Mutating a minibinder against a halobacterial PLD phosphodiesterase domain

The target is a PLD phosphodiesterase domain-containing protein from Halobacteria.

Target sequence: MSWLMPALTREIKQAENSITLLVPFFEADGFSHLEDVLLAALERGVEVTFVSRYLMDSDSYNRTVLKSFAERAEDRDVEPALLRFVDYTQWDADVPQQQRRQSGATPAFTLHSKVIVFDNSKAYVGSANVTDYGFEHYLETGILLEGPPVDSFRDLVWFLFESDAASSVSLLD

Starting binder sequence: DDDDGVVDLDLNIDYDRENGILTITIKVPEENIDVLDFLMDVFMGLLKENATLLKSEITRDGNEVTAKLIFKKK

The predicted pose of the binder on its target:
């Protein structure tokens, strides 16, 4: 039924240089299917960068999932420089951090889609239409893009990383 | 539903780092204009925090539709 996991697994296995995952909200079971193949990519020397939200918030699910993944990579003696985490959260500067946690405040801006860039030359772009009825009702709609010069997505990745909204995060300290 | 989600289209992304200008050009056949609309929404959502939209233009040449998005880095 789902074409998505085999396709993403194939692209991760084929990546030679870099994988950049822009995942604003992790689903309970979606990421677990990709963990082993992403660890294998890291062991091959492929750089893996996660761009997500709320990675500086100790209560966030995104931080919990990615911290667990980082610990698995450390256990495999993956070169630390290959695995990077970027917090891409736009918080309204006028909303105090304390109120955000107490009230369950939503940031002023959120990414609505998953984007995975492979070797700066391919990108998966998909909608995260996850039902609340469990992971087996996880419906993915998306497309795989190829740009016609090599590294066509490099410029997009650079633009995003040079943003004031992007902050590098260490999850293993 | 049996499609594997792979779409070949003409996409160009150019970041002029000196001037802070990101230009995204997407060309699709007219029958795939829904893909074009989807991609425009994705790039707008992705870049909203980093950039000011300078231009959003859709043009047609025969059965080919081209979108051009130009962003200025804040």
């Amino acid at each position: 039924m789902s074409w998505l996991m085999p396709a993403l697994t194939r692209e991760i296995k084929q990546a030679e240089n870099s994988i950049t995952l822009l995942v604003p909200f992790f689903e309970a079971d979606g990421f677990s299917h990709l963990e082993d193949v992403l660890l294998a990519a890291l062991e091959r020397g492929v750089e893996v960068t996660f761009v997500s939200r709320y990675l500086m918030d100790s209560d966030s699910y995104n931080r919990t999932v990615l911290k667990s993944f980082a610990e698995r990579a450390e256990d495999r003696d993956v070169e630390p420089a290959l695995l990077r985490f970027v917090d891409y959260t736009q918080w309204d500067a006028d909303v105090p951090q304390q109120q955000r946690r107490q009230s369950g405040a939503t940031p002023a801006f959120t990414l609505h889609s998953k984007v995975i860039v492979f070797d700066n030359s391919k990108a998966y772009v998909g909608s995260a239409n996850v039902t609340d009825y469990g992971f087996e009702h996880y419906l993915e709609t998306g497309i795989l893009l190829e740009g016609p010069p090599v590294d066509s997505f490099r410029d997009l990745v650079w633009f995003l990383f040079e943003s004031d909204a992007a902050s590098s995060v260490s999850l293993l300290d | 539903d049996d499609d594997d989600g792979v779409v070949d289209l003409d996409l160009n992304i150019d970041y002029d780092r000196e001037n802070g200008i990101l230009t995204i050009t997407i060309k699709v056949p007219e029958e795939n204009i829904d893909v074009l609309d989807f991609l425009m929404d994705v790039f707008m959502g992705l870049l909203k925090e980093n950039a000011t939209l300078l231009k959003s233009e859709i043009t047609r040449d025969g059965n080919e539709v081209t979108a051009k998005l130009i962003f200025k880095k804040k």

All structures and binding changes here come from computer prediction, not measurement.

Mutant 1. The binder mutation Asp1Ser replaces a terminal residue that has no lasting contact with the target. The variant is predicted to gain affinity and becomes the running best. Ser1 is also free of the target, and binder Lys73 loses its salt bridge to target Glu162, so the contacts do not explain the gain.

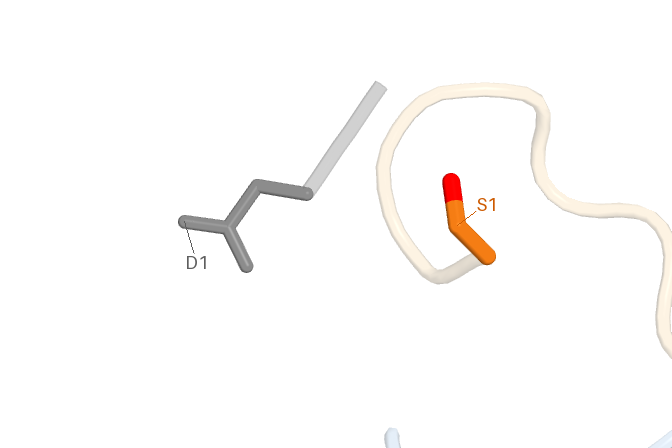
Asp1Ser, with the old binder overlaid on the new pose and no target residue near enough to draw; close-ups show old side chains in gray, new ones in orange and target residues in blue. Here and below, any dashes link polar atoms that lie close in one sampled model; the discussion ignores those that don't recur across predictions.

Mutant 2. Next comes Leu39Lys, in the binder's helix, where leucine rests against target Val125 and Ile143. It hurts predicted binding badly and is dropped. The binder can no longer be placed reliably, probably because burying a charge against these hydrophobic side chains is costly.

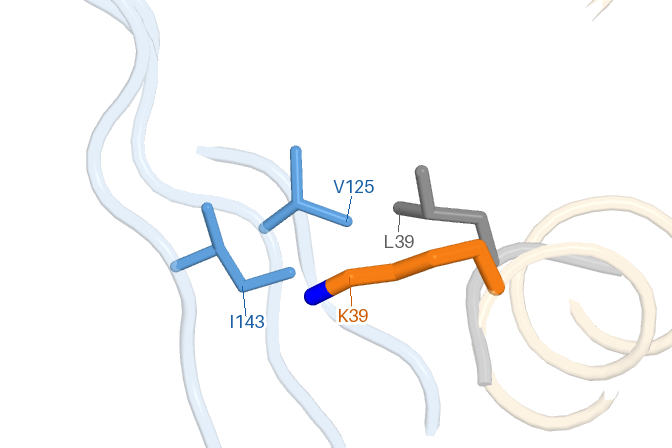
Leu39Lys overlaid on the earlier pose, with target Val125 and Ile143.

Mutant 3. Phe38Met changes the neighboring helix residue, whose ring lies against target Gly126, Thr141 and Ile143. The modelled interaction gains strength over the running best, and the mutation stays. Met38 meets target Gly142 and Ile143, while binder Leu22 reaches target Leu156 and binder Val42 reaches target Gly126. A flexible side chain may let the helix settle better than a rigid ring does.

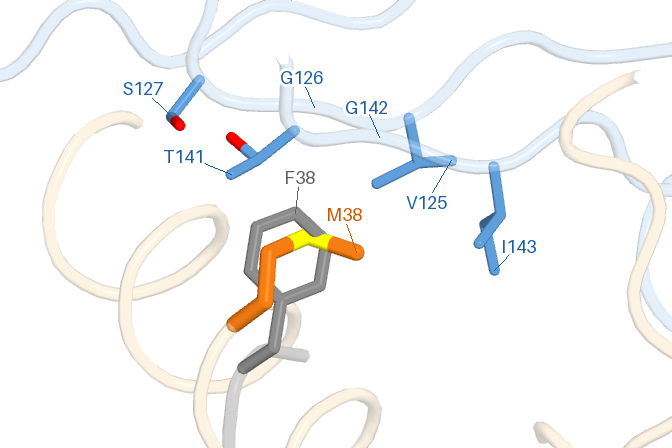
Phe38Met, with target Val125, Gly126, Ser127, Thr141, Gly142 and Ile143.

Mutant 4. Asp2Leu comes with Lys73Gln. Binder Asp2 is clear of the target, while Lys73 touches target Phe159 and Ser163 and hydrogen-bonds to the backbone of Glu162. What the pair produces is tighter predicted binding, and both carry forward. Leu2 grazes target Trp3. Gln73 lies against target Phe159 and hydrogen-bonds to its backbone, and binder Tyr15 now leans on target Glu162. A neutral amide may suit this aromatic neighbor, though neither mutation is tested alone.

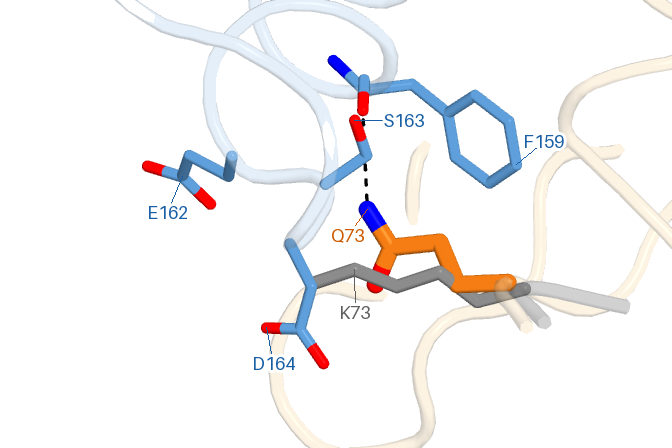
Lys73Gln, with target Phe159, Glu162, Ser163 and Asp164.

Mutant 5. Leu11Val shortens a side chain on the binder's first strand that contacts target Phe153. The variant is expected to lose much of its affinity and is set aside. Val11 only brushes target Pro148, Ser152 and Phe153, and binder Met38 and Leu46 lose contacts too. In this sequence background, the shorter side chain may seat the binder less well.

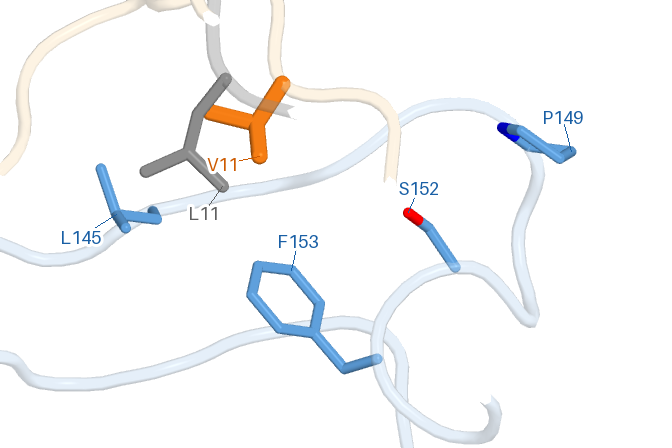
Leu11Val, with target Leu145, Pro149, Ser152 and Phe153.

Mutant 6. Consider Ile13Trp with Gly45Phe. Binder Ile13 nestles among target Ser152, Phe153, Asp155 and Leu156, with a backbone hydrogen bond to Ser152, while binder Gly45 skims target Arg53 and Ser113. The pair severely harms predicted binding and is not kept. No dependable pose emerges. Either large ring could crowd the interface.

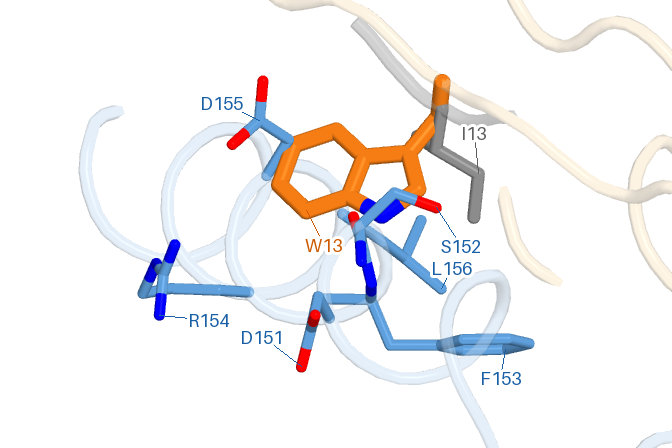
Ile13Trp overlaid on the earlier pose, with target Asp151, Ser152, Phe153, Arg154, Asp155 and Leu156.

Mutant 7. Tyr15Glu accompanies Val35Ala. Binder Tyr15 spans target Asp155, Trp158, Phe159 and Glu162, hydrogen-bonding to Asp155 through its backbone and also to Glu162. Binder Val35 touches target Ile143. The computed interaction weakens greatly against the running best, which stands. The binder's placement becomes uncertain. Glutamate would put negative charge between two target acids and give up aromatic packing, while alanine would offer Ile143 less surface.

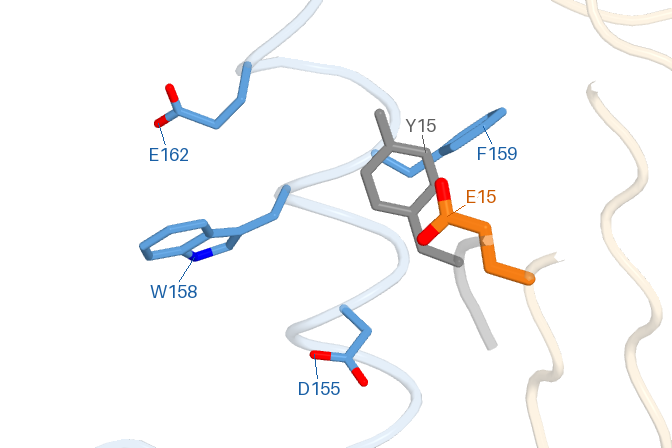
Tyr15Glu, with target Asp155, Trp158, Phe159 and Glu162.

Mutant 8. Asn12Met alters a binder strand residue that grazes target Ser152, and Tyr15His replaces the same hydrogen-bonding tyrosine. The predicted result is much weaker binding, so both are dropped. Met12 still only grazes Ser152. His15 retains packing with target Asp155, Trp158 and Phe159, but loses both hydrogen bonds and its contact with Glu162. The shorter reach is a plausible cause, though Met12 may contribute.

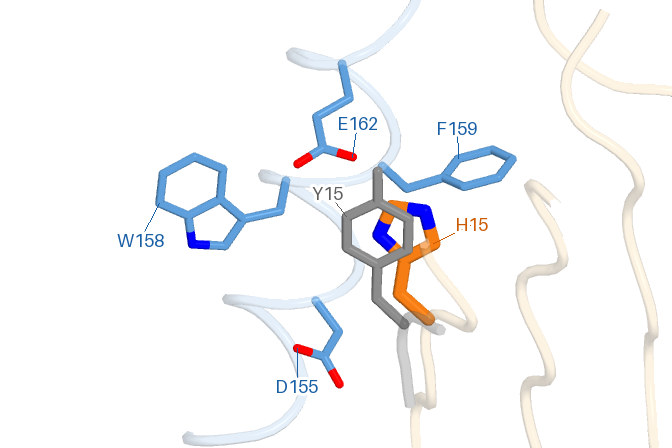
Tyr15His, with target Asp155, Trp158, Phe159 and Glu162.

Mutant 9. Asp14Lys, Met44Leu, Ile58Lys and Ala67Gly arrive together. Binder Asp14 sits near the similarly charged target Asp155, and the other three make no persistent target contact. This mutant is predicted to gain affinity and becomes the running best. Lys14 lightly touches Asp155, while the others remain off the interface. Relief of charge repulsion is a reasonable explanation, but the four effects cannot be separated.

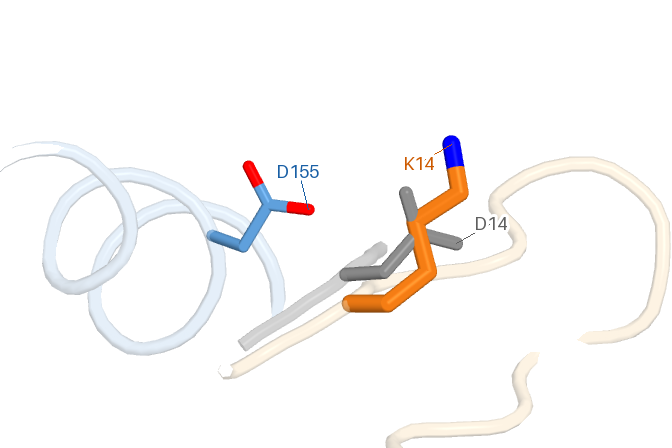
Asp14Lys, with target Asp155.

Mutant 10. Now take Leu22Ala with Leu47Val. Binder Leu22, on the second strand, and Leu47, on the helix, both press against target Leu156 and Phe159, and Leu47 also reaches Leu160. The pair hurts modelled binding greatly and is discarded. The prediction settles on no trustworthy arrangement. Shrinking both side chains probably leaves a gap over this hydrophobic face of the target's helix.

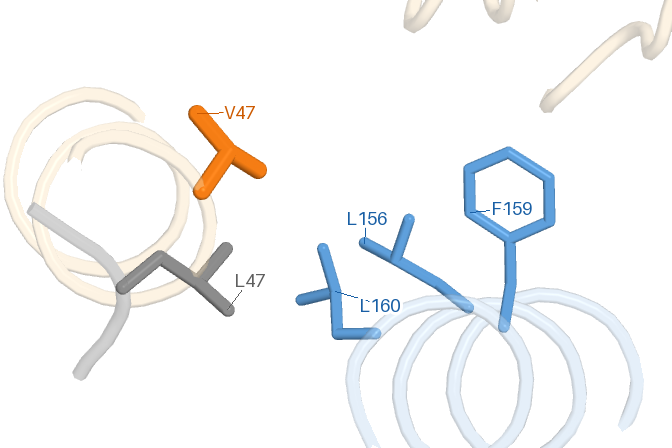
Leu47Val, with target Leu156, Phe159 and Leu160.

Mutant 11. Leu11Val returns, paired with Leu39Met. Binder Leu11 contacts target Phe153, and binder Leu39 contacts target Val125 and Ile143. The predicted interaction gains strength over the running best, and both mutations are kept. Val11 and Met39 preserve those contacts. Binder Asn50 reaches target Ala165 and binder Gln73 reaches target Ser163, although binder Leu46 loses its backbone hydrogen bond to target Tyr88 and binder Arg17 stops packing against target Glu162. The contrast with mutant 5 suggests that Val11 depends on context, supplied by flexible Met39 or by the mutations from mutant 9.

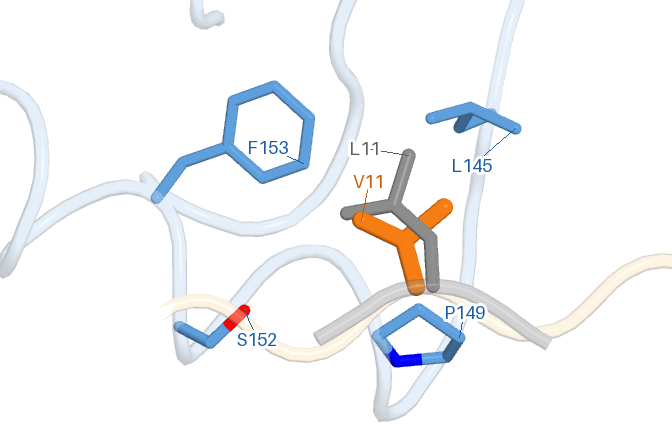
Leu11Val, with target Leu145, Pro149, Ser152 and Phe153.

Mutant 12. Leu9Ala joins Leu22Met. Binder Leu9, in a loop, rests on target Leu145, and binder Leu22 on target Leu156 and Phe159. What they produce is far weaker predicted binding, and neither stays. Met22 keeps both partners, but Ala9 leaves Leu145 and only skims target Pro149. Binder Phe43 also loses target Leu156. Lost hydrophobic cover at position 9 may be responsible, though Met22 could disturb the packing too.

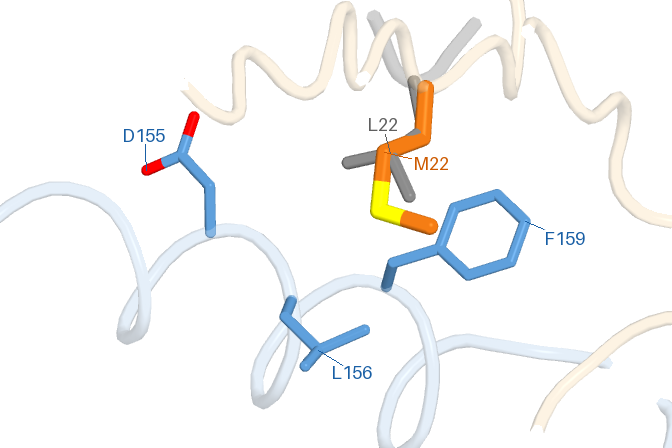
Leu22Met, with target Asp155, Leu156 and Phe159.

Mutant 13. This mutant combines Gly20Glu, Met38Ser, Leu46Val and Glu49Tyr. Binder Gly20 brushes target Phe159, and binder Met38 covers target Gly126, Gly142 and Ile143. Binder Leu46 fits among target Leu22, Pro24, Ser113 and Val115, and binder Glu49 forms a salt bridge with target Arg53. The variant is expected to lose affinity heavily and is left behind. Its pose is unreliable. It shrinks two hydrophobic contact residues and removes a charge pair, and any of the four changes could matter.

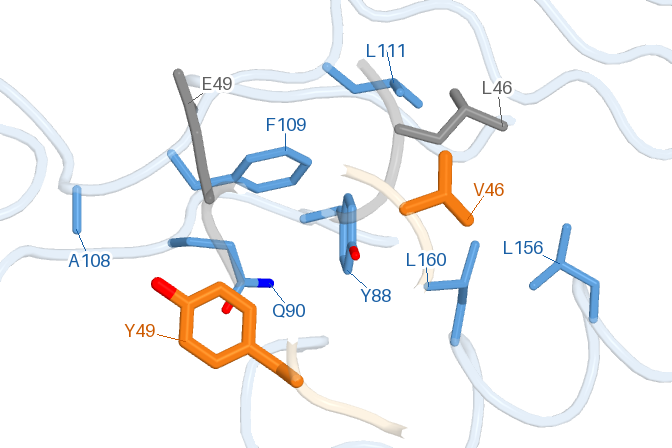
Leu46Val and Glu49Tyr, with target Tyr88, Gln90, Ala108, Phe109, Leu111, Leu156 and Leu160.

Mutant 14. Next are Leu9Phe and Val35Glu, where the binder's original residues touch target Leu145 and Ile143, respectively. The pair sharply reduces predicted binding and is dropped. Phe9 reaches both target residues, while Glu35 hardly meets Ile143. Binder Gly5 gains a backbone hydrogen bond to target Leu144, and binder Val6 contacts target Leu144 and Glu146, but binder Glu49 stops packing against target Arg53. A charge beside hydrophobic Ile143, or the bulk of Phe9, may outweigh the added contacts.

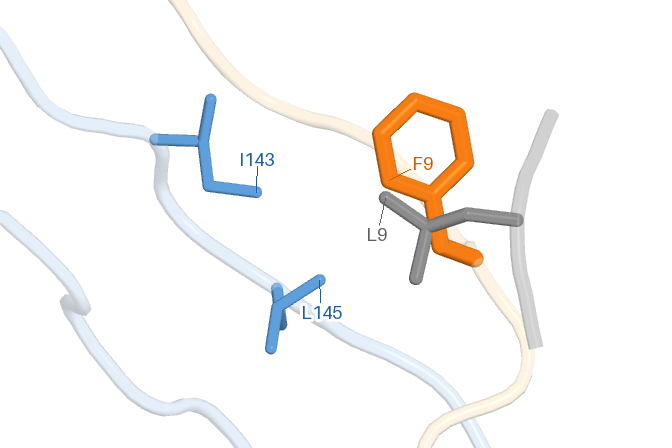
Leu9Phe, with target Ile143 and Leu145.

Mutant 15. Ser1Asp restores the binder's original first residue, replacing a serine that stays clear of the target. The modelled interaction keeps about the strength of the running best, which is retained. Asp1 makes no lasting contact either, suggesting that the gain in mutant 1 reflects no specific interaction at this position.

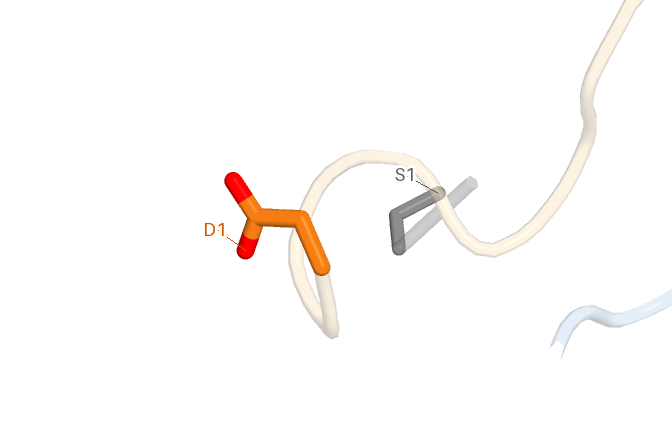
Ser1Asp, with the old binder overlaid on the new pose and no target residue near enough to draw.

The best design overall is mutant 11, predicted to bind far better than the start, with a confidently modelled interface. It carries Asp1Ser, Asp2Leu, Leu11Val, Asp14Lys, Phe38Met, Leu39Met, Met44Leu, Ile58Lys, Ala67Gly and Lys73Gln.

Final binder sequence: SLDDGVVDLDVNIKYDRENGILTITIKVPEENIDVLDMMMDVFLGLLKENATLLKSEKTRDGNEVTGKLIFKQK

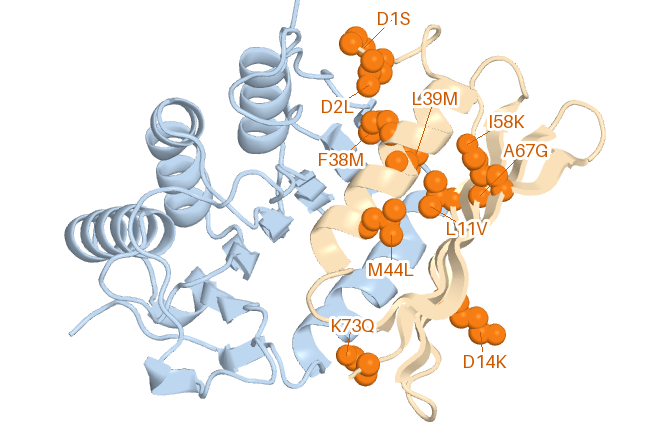
The final complex, with the target pale blue, the binder pale orange and side chains that differ from the start as orange spheres.

The predictions favor hydrophobic cover over two target surfaces. Around the target's strands, binder Leu9, Val35, Met38, Met39 and Val42 cover Val125, Gly126, Ile143 and Leu145, with methionine suiting position 38 and acceptable at 39. Binder Leu46 fills the neighboring site by target Val115. On the target's helix, binder Val11, Ile13, Leu22, Phe43 and Leu47 cover Phe153, Leu156, Phe159 and Leu160, with valine at 11 favored only in context.

At the edges, the favored binder residues are tyrosine at 15 for aromatic packing and hydrogen bonding, arginine at 17 opposite target Glu162, glutamate at 49 opposite target Arg53, and glutamine at 73 beside target Phe159.

The clearest thing to avoid is a charge like lysine at binder position 39. Evidence from combined mutations also argues against acids at 14, 15 or 35, large rings at 13 or 45, and smaller side chains at 9, 22, 38, 46 or 47.